# A nanobody against a Chryseobacterium XRE family regulator

The surface this nanobody covers combines a loop at the target's N-terminus with a helical patch of aliphatic and aromatic side chains, bordered by both acidic and basic residues. The target is an XRE family transcriptional regulator from Chryseobacterium.

Target sequence: MAYEKKKTQREIDAENIPDEFGVLKRFYLGVFYVIAVERMHGFRTFCEKHGLDTGNLSRIIKTPTMKFNPQYLSILVVHYGFSAHWLLTGEGPMIVNTEETPEE

Starting nanobody: QVQLQESGGGLVQAGGSLRLSCAASGSVSNIGRMGWYRQAPGKLRELVAAIMSSGRTNYADSVKGRFTISRDNAKNTVYLQMNSLKAEDTAVYYCNAVIVIRGEIYDYWGQGTQVTVSS

Computed backbone of the complex, before any changes:
């Protein structure tokens, strides 16, 4: 039996980011995923935890042509185990399994 | 479609142990959080334990030191080892998982399994 959490307006707006801004769209999917997984109270909680400007990131959702600092992607990669490849291209798994044995 | 199937519940004497299992099946990928909640009659559902894909765990204070959560990512299965059980642990235990399917975030719940601890 499945239950779907009711989406906030910010989540709905992020899903409507045009596909030509795929990297940005995947960034917000990743942020909302972390909020759900970590049971954070909301978007402001995530932003405050990582020293991000809540207002700026909210405005970018509505106006995806605004300047977006690509360093923000590293928050998801470094702190939450996201695949940089998936964030940049949408291909492959979203989360990296660190049990894989590196060659070299 | 995703299904969560709990098992391992039952009747046990106080001081005893049980191990709960919950397997996720269907179109599962990117299970970021799995965990156990419980609800006793007349009470609100409460967190028991959760485990992230990173391995990080979170426990209710009432179960720390007695319960251990673990997961097998290859099997999409979460386990709850419950030791030193008390009458207060009597409840329906629900499996929970946060899953991404086709760019959507879902919060799935199992049907629940009864745990009864007799004095």
């Amino acid at each position: 039996m499945a239950y779907e959490k009711k989406k906030t307006q910010r989540e709905i707006d992020a899903e409507n980011i045009p596909d030509e801004f795929g990297v940005l769209k995947r960034f917000y999917l990743g942020v909302f995923y972390v909020i759900a997984v970590e049971r954070m109270h909301g978007f402001r909680t995530f932003c405050e935890k990582h020293g991000l400007d809540t207002g700026n990131l909210s405005r970018i959702i509505k106006t995806p042509t605004m300047k977006f600092n690509p360093q923000y992607l590293s928050i998801l990669v470094v702190h939450y185990g996201f695949s940089a490849h998936w964030l940049l291209t949408g291909e492959g798994p979203m989360i990296v399994n660190t049990e894989e044995t590196p060659e070299e | 479609q995703v299904q969560l199937q709990e098992s391992g519940g039952g009747l046990v004497q106080a001081g005893g142990s049980l191990r709960l299992s919950c397997a996720a099946s269907g179109s599962v990928s990117n299970i970021g959080r799995m965990g156990w909640y419980r609800q006793a009659p007349g009470k609100l559902r409460e967190l028991v334990a959760a485990i992230m894909s990173s391995g990080r765990t979170n426990y209710a204070d009432s179960v720390k030191g007695r319960f251990t959560i673990s997961r097998d990512n290859a099997k999409n299965t979460v386990y709850l080892q419950m030791n030193s059980l008390k009458a207060e642990d009597t409840a329906v235990y629900y499996c929970n998982a946060v899953i991404v399917i086709r760019g959507e975030i879902y919060d799935y719940w199992g049907q629940g399994t009864q745990v009864t601890v007799s004095s």

All complexes here are models, and the outcomes drawn from them are predictions rather than measurements. Residues are numbered sequentially along each chain, without an antibody numbering scheme. Every substitution is in the binder, and each trial is compared with the parent, the best design so far.

## The CDR loops around the helical patch

In trial 1, what happens when Arg56 in CDR2 changes to Pro?

Result: The substitution is expected to hurt. Arg56 forms a salt bridge with target Glu38, and the variant has no reliable docked position. Proline cannot donate a hydrogen bond and restricts the backbone, either of which may matter here.

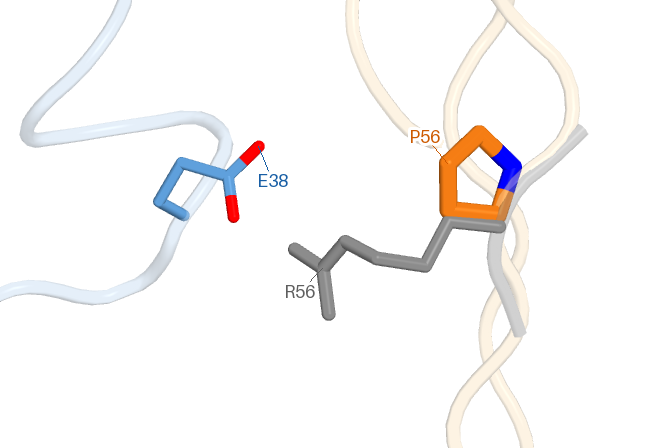
Arg56 to Pro, overlaid on the parent's pose near target Glu38, with the old side chain gray, the new one orange and target residues blue. Dashes in these pictures mark polar contacts in a single prediction; the text counts only contacts that most of the models share.

What does trial 2, Tyr106 to His in CDR3, do?

Result: It is predicted to stabilize the complex. Tyr106 only rests against target Glu4, whereas histidine also hydrogen bonds to it, so a compact polar ring seems to suit this acidic neighbor. Binder Asp107 gains a backbone hydrogen bond with target Lys5, and binder Leu4 and Tyr108 settle against target Ala2 and Glu4, respectively. His106 is carried forward.

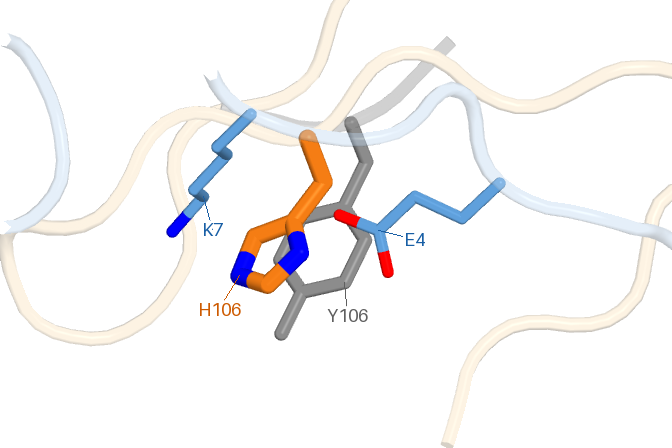
Tyr106 to His, with target Glu4 and Lys7.

How does Gly32 to Phe in CDR1 fare in trial 3?

Result: It is expected to hurt badly. Gly32 just grazes target Tyr33 and Val37, and with phenylalanine the binder's placement becomes uncertain. There may be no room for a ring against the helix.

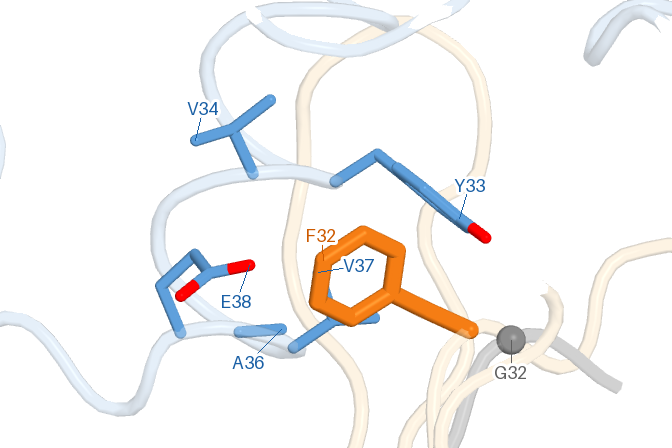
Gly32 to Phe, overlaid on the parent's pose near target Tyr33 and Val37.

Trial 4 changes Gly103 to Phe in CDR3. What follows?

Result: The complex is predicted to be destabilized. Gly103 makes only glancing contact with target Leu29. A ring could in principle add hydrophobic contact, but no dependable arrangement emerges, perhaps because the loop needs glycine's flexibility.

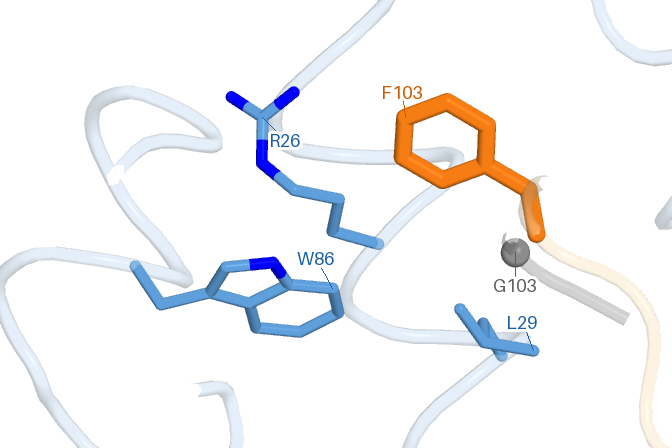
Gly103 to Phe, with target Arg26, Leu29 and Trp86.

What comes of Ile105 to Trp in CDR3, in trial 5?

Result: A large destabilization is predicted. Ile105 lies against target Leu29, Phe32 and Tyr33, while the tryptophan variant cannot be placed with confidence. Although the patch is hydrophobic, the double ring is probably too large for it.

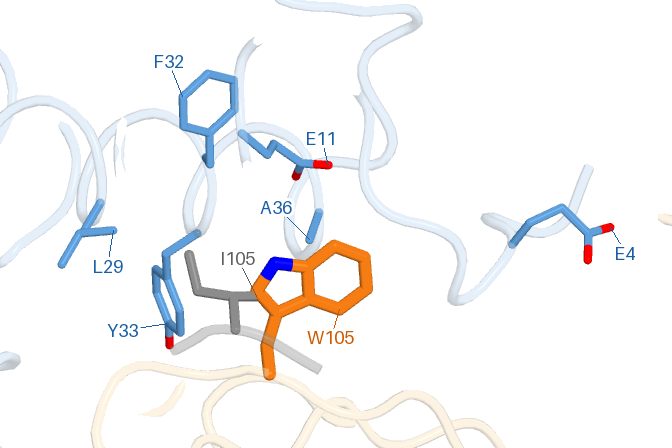
Ile105 to Trp, with target Leu29, Phe32 and Tyr33.

In trial 6, what is the effect of Gly32 to Trp?

Result: It is expected to hurt severely. Glycine's light touch on target Tyr33 and Val37 gives way to an uncertain pose. As with phenylalanine, crowding is a plausible cause.

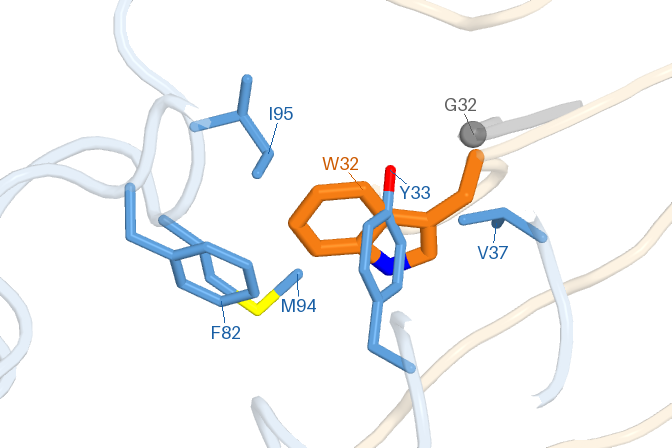
Gly32 to Trp, overlaid on the parent's pose near target Tyr33 and Val37.

What if Gly32 to Tyr is paired with Ile105 to Phe, as in trial 7?

Result: The pair is predicted to destabilize the complex. Both parent residues meet target Tyr33, and the model with two new rings is unreliable. Neither can be blamed alone, and the contacts do not explain why the setback is milder than with Gly32 to Phe.

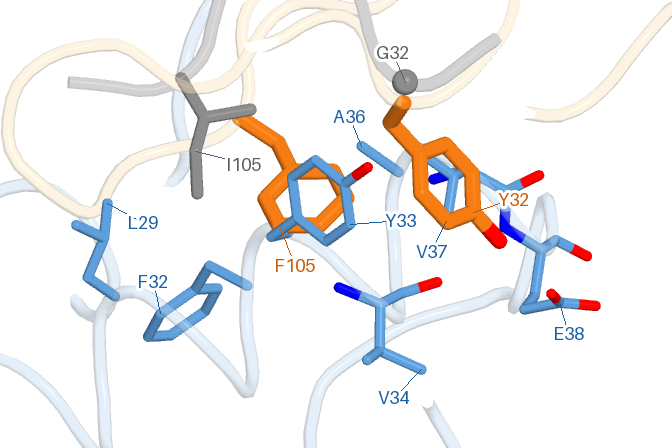
Gly32 to Tyr and Ile105 to Phe, overlaid on the parent's pose near target Leu29, Phe32, Tyr33 and Val37.

## The charged rim and neighboring helix

How does trial 8, Asn96 to His in CDR3, turn out?

Result: It is expected to hurt. Asn96 hydrogen bonds to target Arg39, and the histidine variant finds no convincing pose. The ring may fit less well than the small amide beside that arginine.

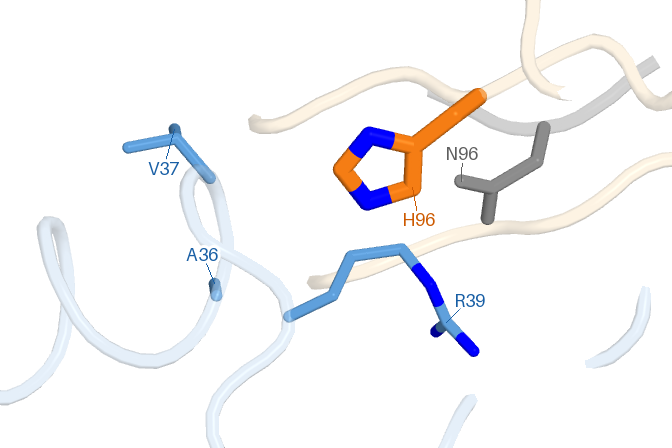
Asn96 to His, with target Ala36, Val37 and Arg39.

Trial 9 combines Arg56 to Ser with Asp107 to Arg in CDR3. What happens?

Result: Together they are predicted to destabilize the complex greatly. In the parent, Arg56 forms a salt bridge with target Glu38 and Asp107 with target Arg39. The variant gives up both pairings and has no trustworthy pose, but this trial cannot divide the cost between them.

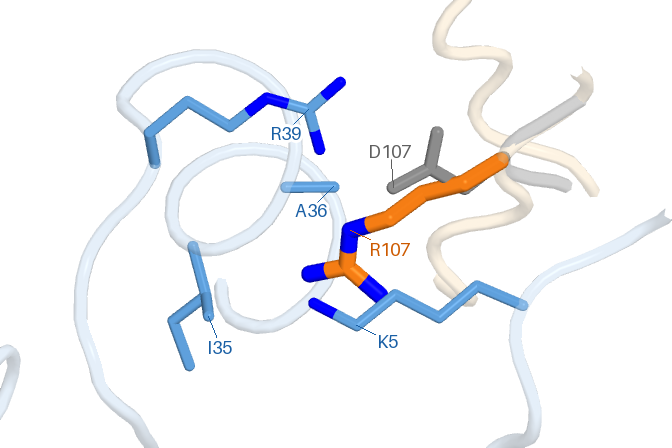
Asp107 to Arg, overlaid on the parent's pose near target Lys5 and Arg39.

What do Val100 to Met and Ile105 to Tyr, both in CDR3, do in trial 10?

Result: They are expected to hurt. Val100 and Ile105 both press on target Tyr33, and their replacements leave the docking in doubt. Added bulk may crowd this face, though neither substitution is tested alone.

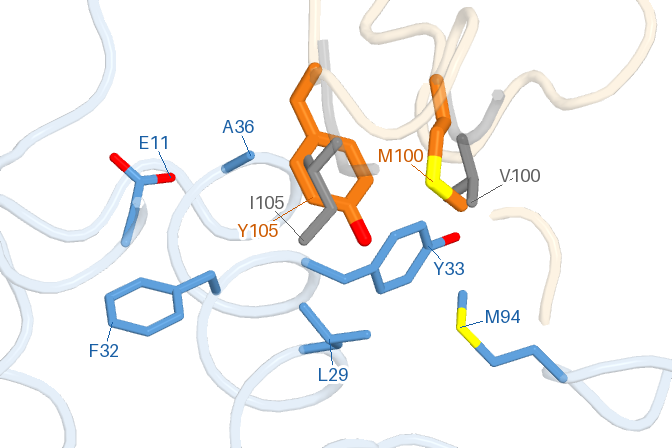
Val100 to Met and Ile105 to Tyr, with target Leu29, Phe32 and Tyr33.

In trial 11, how does Asp107 to Arg fare by itself?

Result: It is predicted to be strongly destabilizing. Asp107 pairs with target Arg39, and lies against target Lys5 with a backbone hydrogen bond to it. The variant has no reliable pose, likely because arginine puts a positive charge between two others. This substitution alone could account for trial 9.

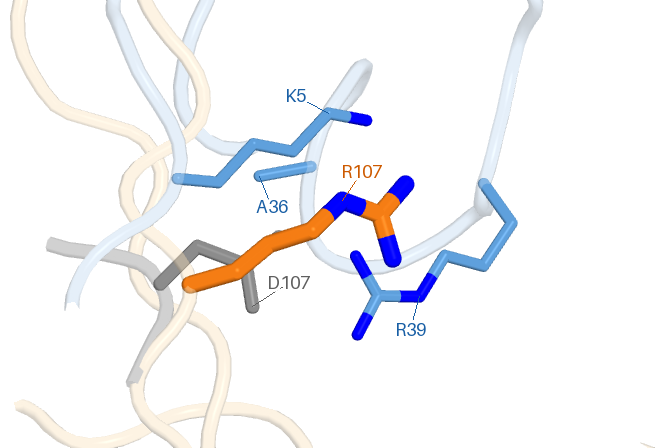
Asp107 to Arg, overlaid on the parent's pose near target Lys5, Ala36 and Arg39.

What follows from Ser53 to Ile in CDR2, in trial 12?

Result: It is expected to do considerable harm. Ser53 brushes target Tyr33 and Ile95, and with isoleucine no clear placement emerges. The branched side chain may be too bulky, or the loop may miss serine's hydroxyl.

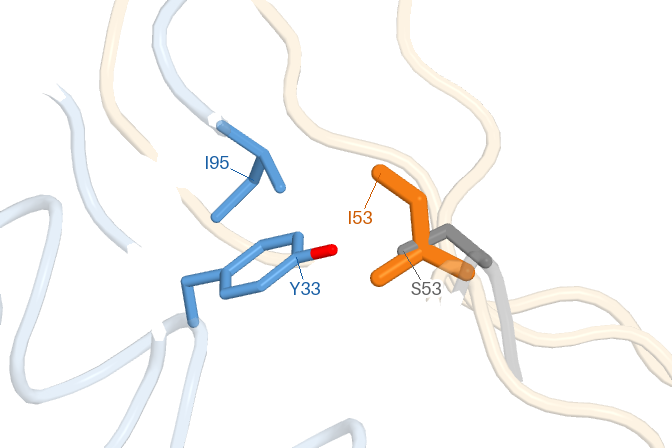
Ser53 to Ile, overlaid on the parent's pose near target Tyr33 and Ile95.

Trial 13 changes Arg56 to Asn. What is the outcome?

Result: Predicted stability is about the same, and the parent stays. The salt bridge to target Glu38 is replaced by a hydrogen bond to target Thr98, while binder Asn96 loses its bond to target Arg39. The salt bridge therefore seems replaceable, at least by a residue that finds another polar partner.

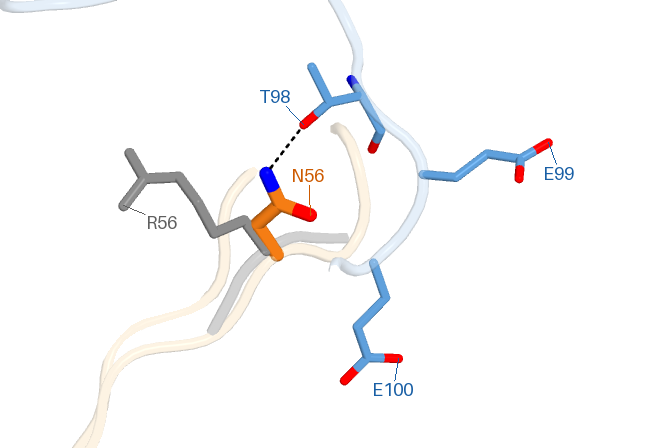
Arg56 to Asn, with the parent overlaid on the new pose near target Thr98, Glu99 and Glu100.

What about Ser54 to Tyr in CDR2 with Val98 to Glu in CDR3, in trial 14?

Result: The combination is expected to hurt greatly. Ser54 has no consistent target contact, while Val98 sits on target Ala36 and Val37. The variant's pose is uncertain. Burying a charge against those nonpolar residues is a plausible cost, but the tyrosine may contribute too.

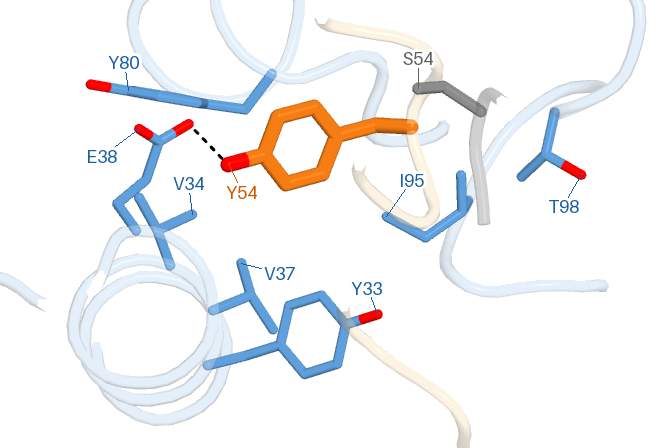
Ser54 to Tyr, with target Tyr33, Val37, Glu38 and Ile95.

In trial 15, what does Val98 to Ile do?

Result: It is expected to make little difference, and the parent is retained. Isoleucine keeps valine's contacts with target Ala36 and Val37 and also reaches target Tyr33. The site appears to accept a slightly larger aliphatic group without rewarding it.

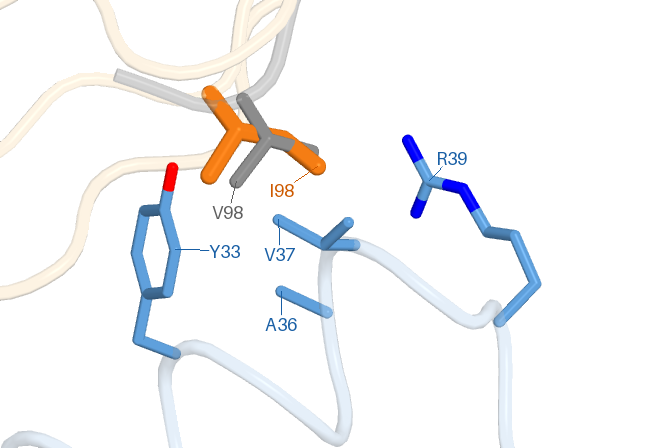
Val98 to Ile, with target Tyr33, Ala36 and Val37.

How do Arg33 to Lys in CDR1 and Ile105 to Glu fare in trial 16?

Result: A large loss of stability is predicted. Arg33 hydrogen bonds to the backbone of target Val37 and lies against target Arg39 despite their like charges. Lysine may not reproduce that bond, and glutamate brings a charge to the hydrophobic patch under Ile105. With two substitutions and no dependable pose, the cause stays open.

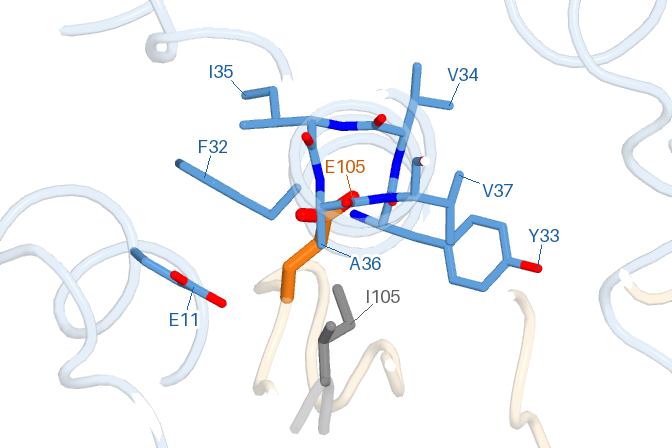
Ile105 to Glu, overlaid on the parent's pose near target Glu11, Phe32 and Tyr33.

## CDR3 along the N-terminal loop and nearby helices

What happens in trial 17, Tyr108 to Asn?

Result: The predicted effect is roughly neutral, so the parent is unchanged. Tyr108 rests on target Glu4, whereas asparagine makes no lasting contact, and binder Leu4 also leaves target Ala2. These contacts seem to contribute little.

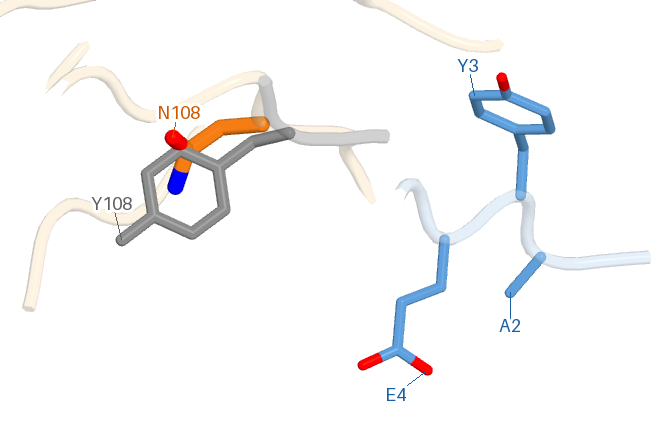
Tyr108 to Asn, with target Ala2, Tyr3 and Glu4.

Trial 18 joins Glu104 to His with Tyr108 to Phe. How does the pair do?

Result: It is expected to help, and both substitutions are carried forward. Glu104 has a salt bridge to target Lys7 but sits against the like charge of target Glu15. His104 gives up the bridge and hydrogen bonds to that glutamate. Phe108 touches target Ala2 as well as Glu4, and the backbone of binder Ile105 gains a hydrogen bond to target Lys7. Relief of repulsion is a plausible reason, but neither substitution is isolated.

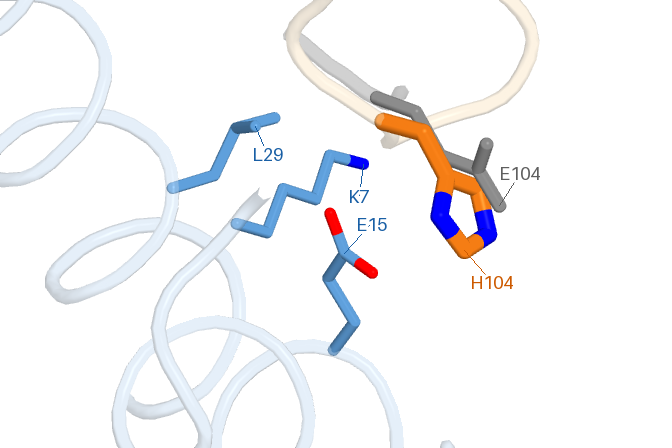
Glu104 to His, with target Lys7, Glu15 and Leu29.

In trial 19, what comes of Ile105 to Thr?

Result: It is predicted to stabilize the complex substantially, and Thr105 is kept. Threonine retains the backbone bond to target Lys7 and the contact with target Tyr33, but no longer reaches target Leu29 or Phe32. Binder His104 also loses its hydrogen bond to target Glu15. These losses do not explain the gain. A small, uncharged side chain may let the loop seat better, which would fit the poor showing of variants with rings or glutamate here.

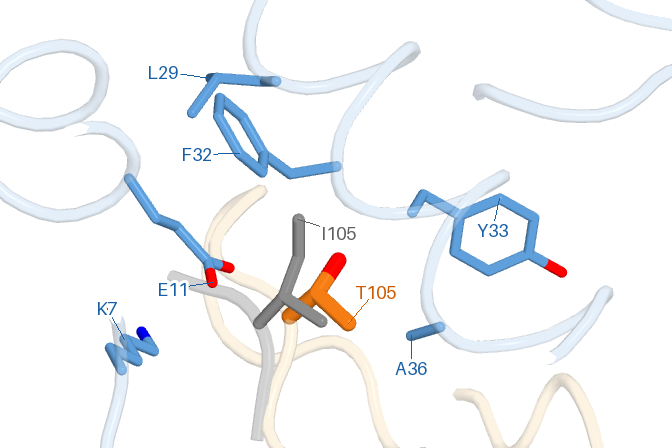
Ile105 to Thr, with target Lys7, Leu29, Phe32 and Tyr33.

## The whole interface

The best design carries Glu104 to His, Ile105 to Thr, Tyr106 to His and Tyr108 to Phe, all in CDR3. Its interface is modelled with confidence, and its predicted binding is far better than that of the starting nanobody.

Final nanobody: QVQLQESGGGLVQAGGSLRLSCAASGSVSNIGRMGWYRQAPGKLRELVAAIMSSGRTNYADSVKGRFTISRDNAKNTVYLQMNSLKAEDTAVYYCNAVIVIRGHTHDFWGQGTQVTVSS

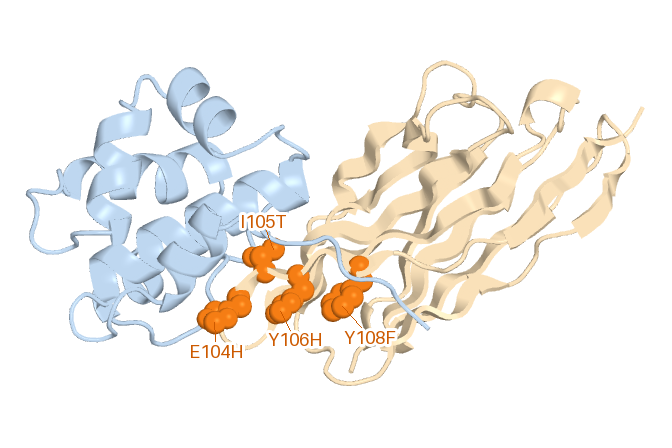
The final complex, with the target pale blue, the binder pale orange and the side chains that differ from the start shown as orange spheres.

Along the target's N-terminal loop, the predictions favor backbone pairing supported by polar side chains. Binder Thr105, Asp107 and Trp109 use their backbones to hydrogen bond with target Lys7, Lys5 and Tyr3, respectively. Histidine suits binder position 106, beside target Glu4. His104 next to target Glu15 and Phe108 on target Ala2 are favored as a pair.

On the helical patch, the models prefer modest side chains: binder Val100 and Thr105 on target Tyr33, and valine or isoleucine at binder position 98 on target Ala36 and Val37. At the rim, they favor an acid at binder position 107 facing target Arg39, with binder Asn96 alongside and binder Arg33 bonding to the backbone of target Val37. Binder position 56 accepts arginine or asparagine.

The predictions argue against bulk at binder positions 32, 53, 103 and 105, proline at 56, histidine at 96 and a positive charge at 107. Acids facing the hydrophobic patch also look unfavorable, though they appear only in paired substitutions.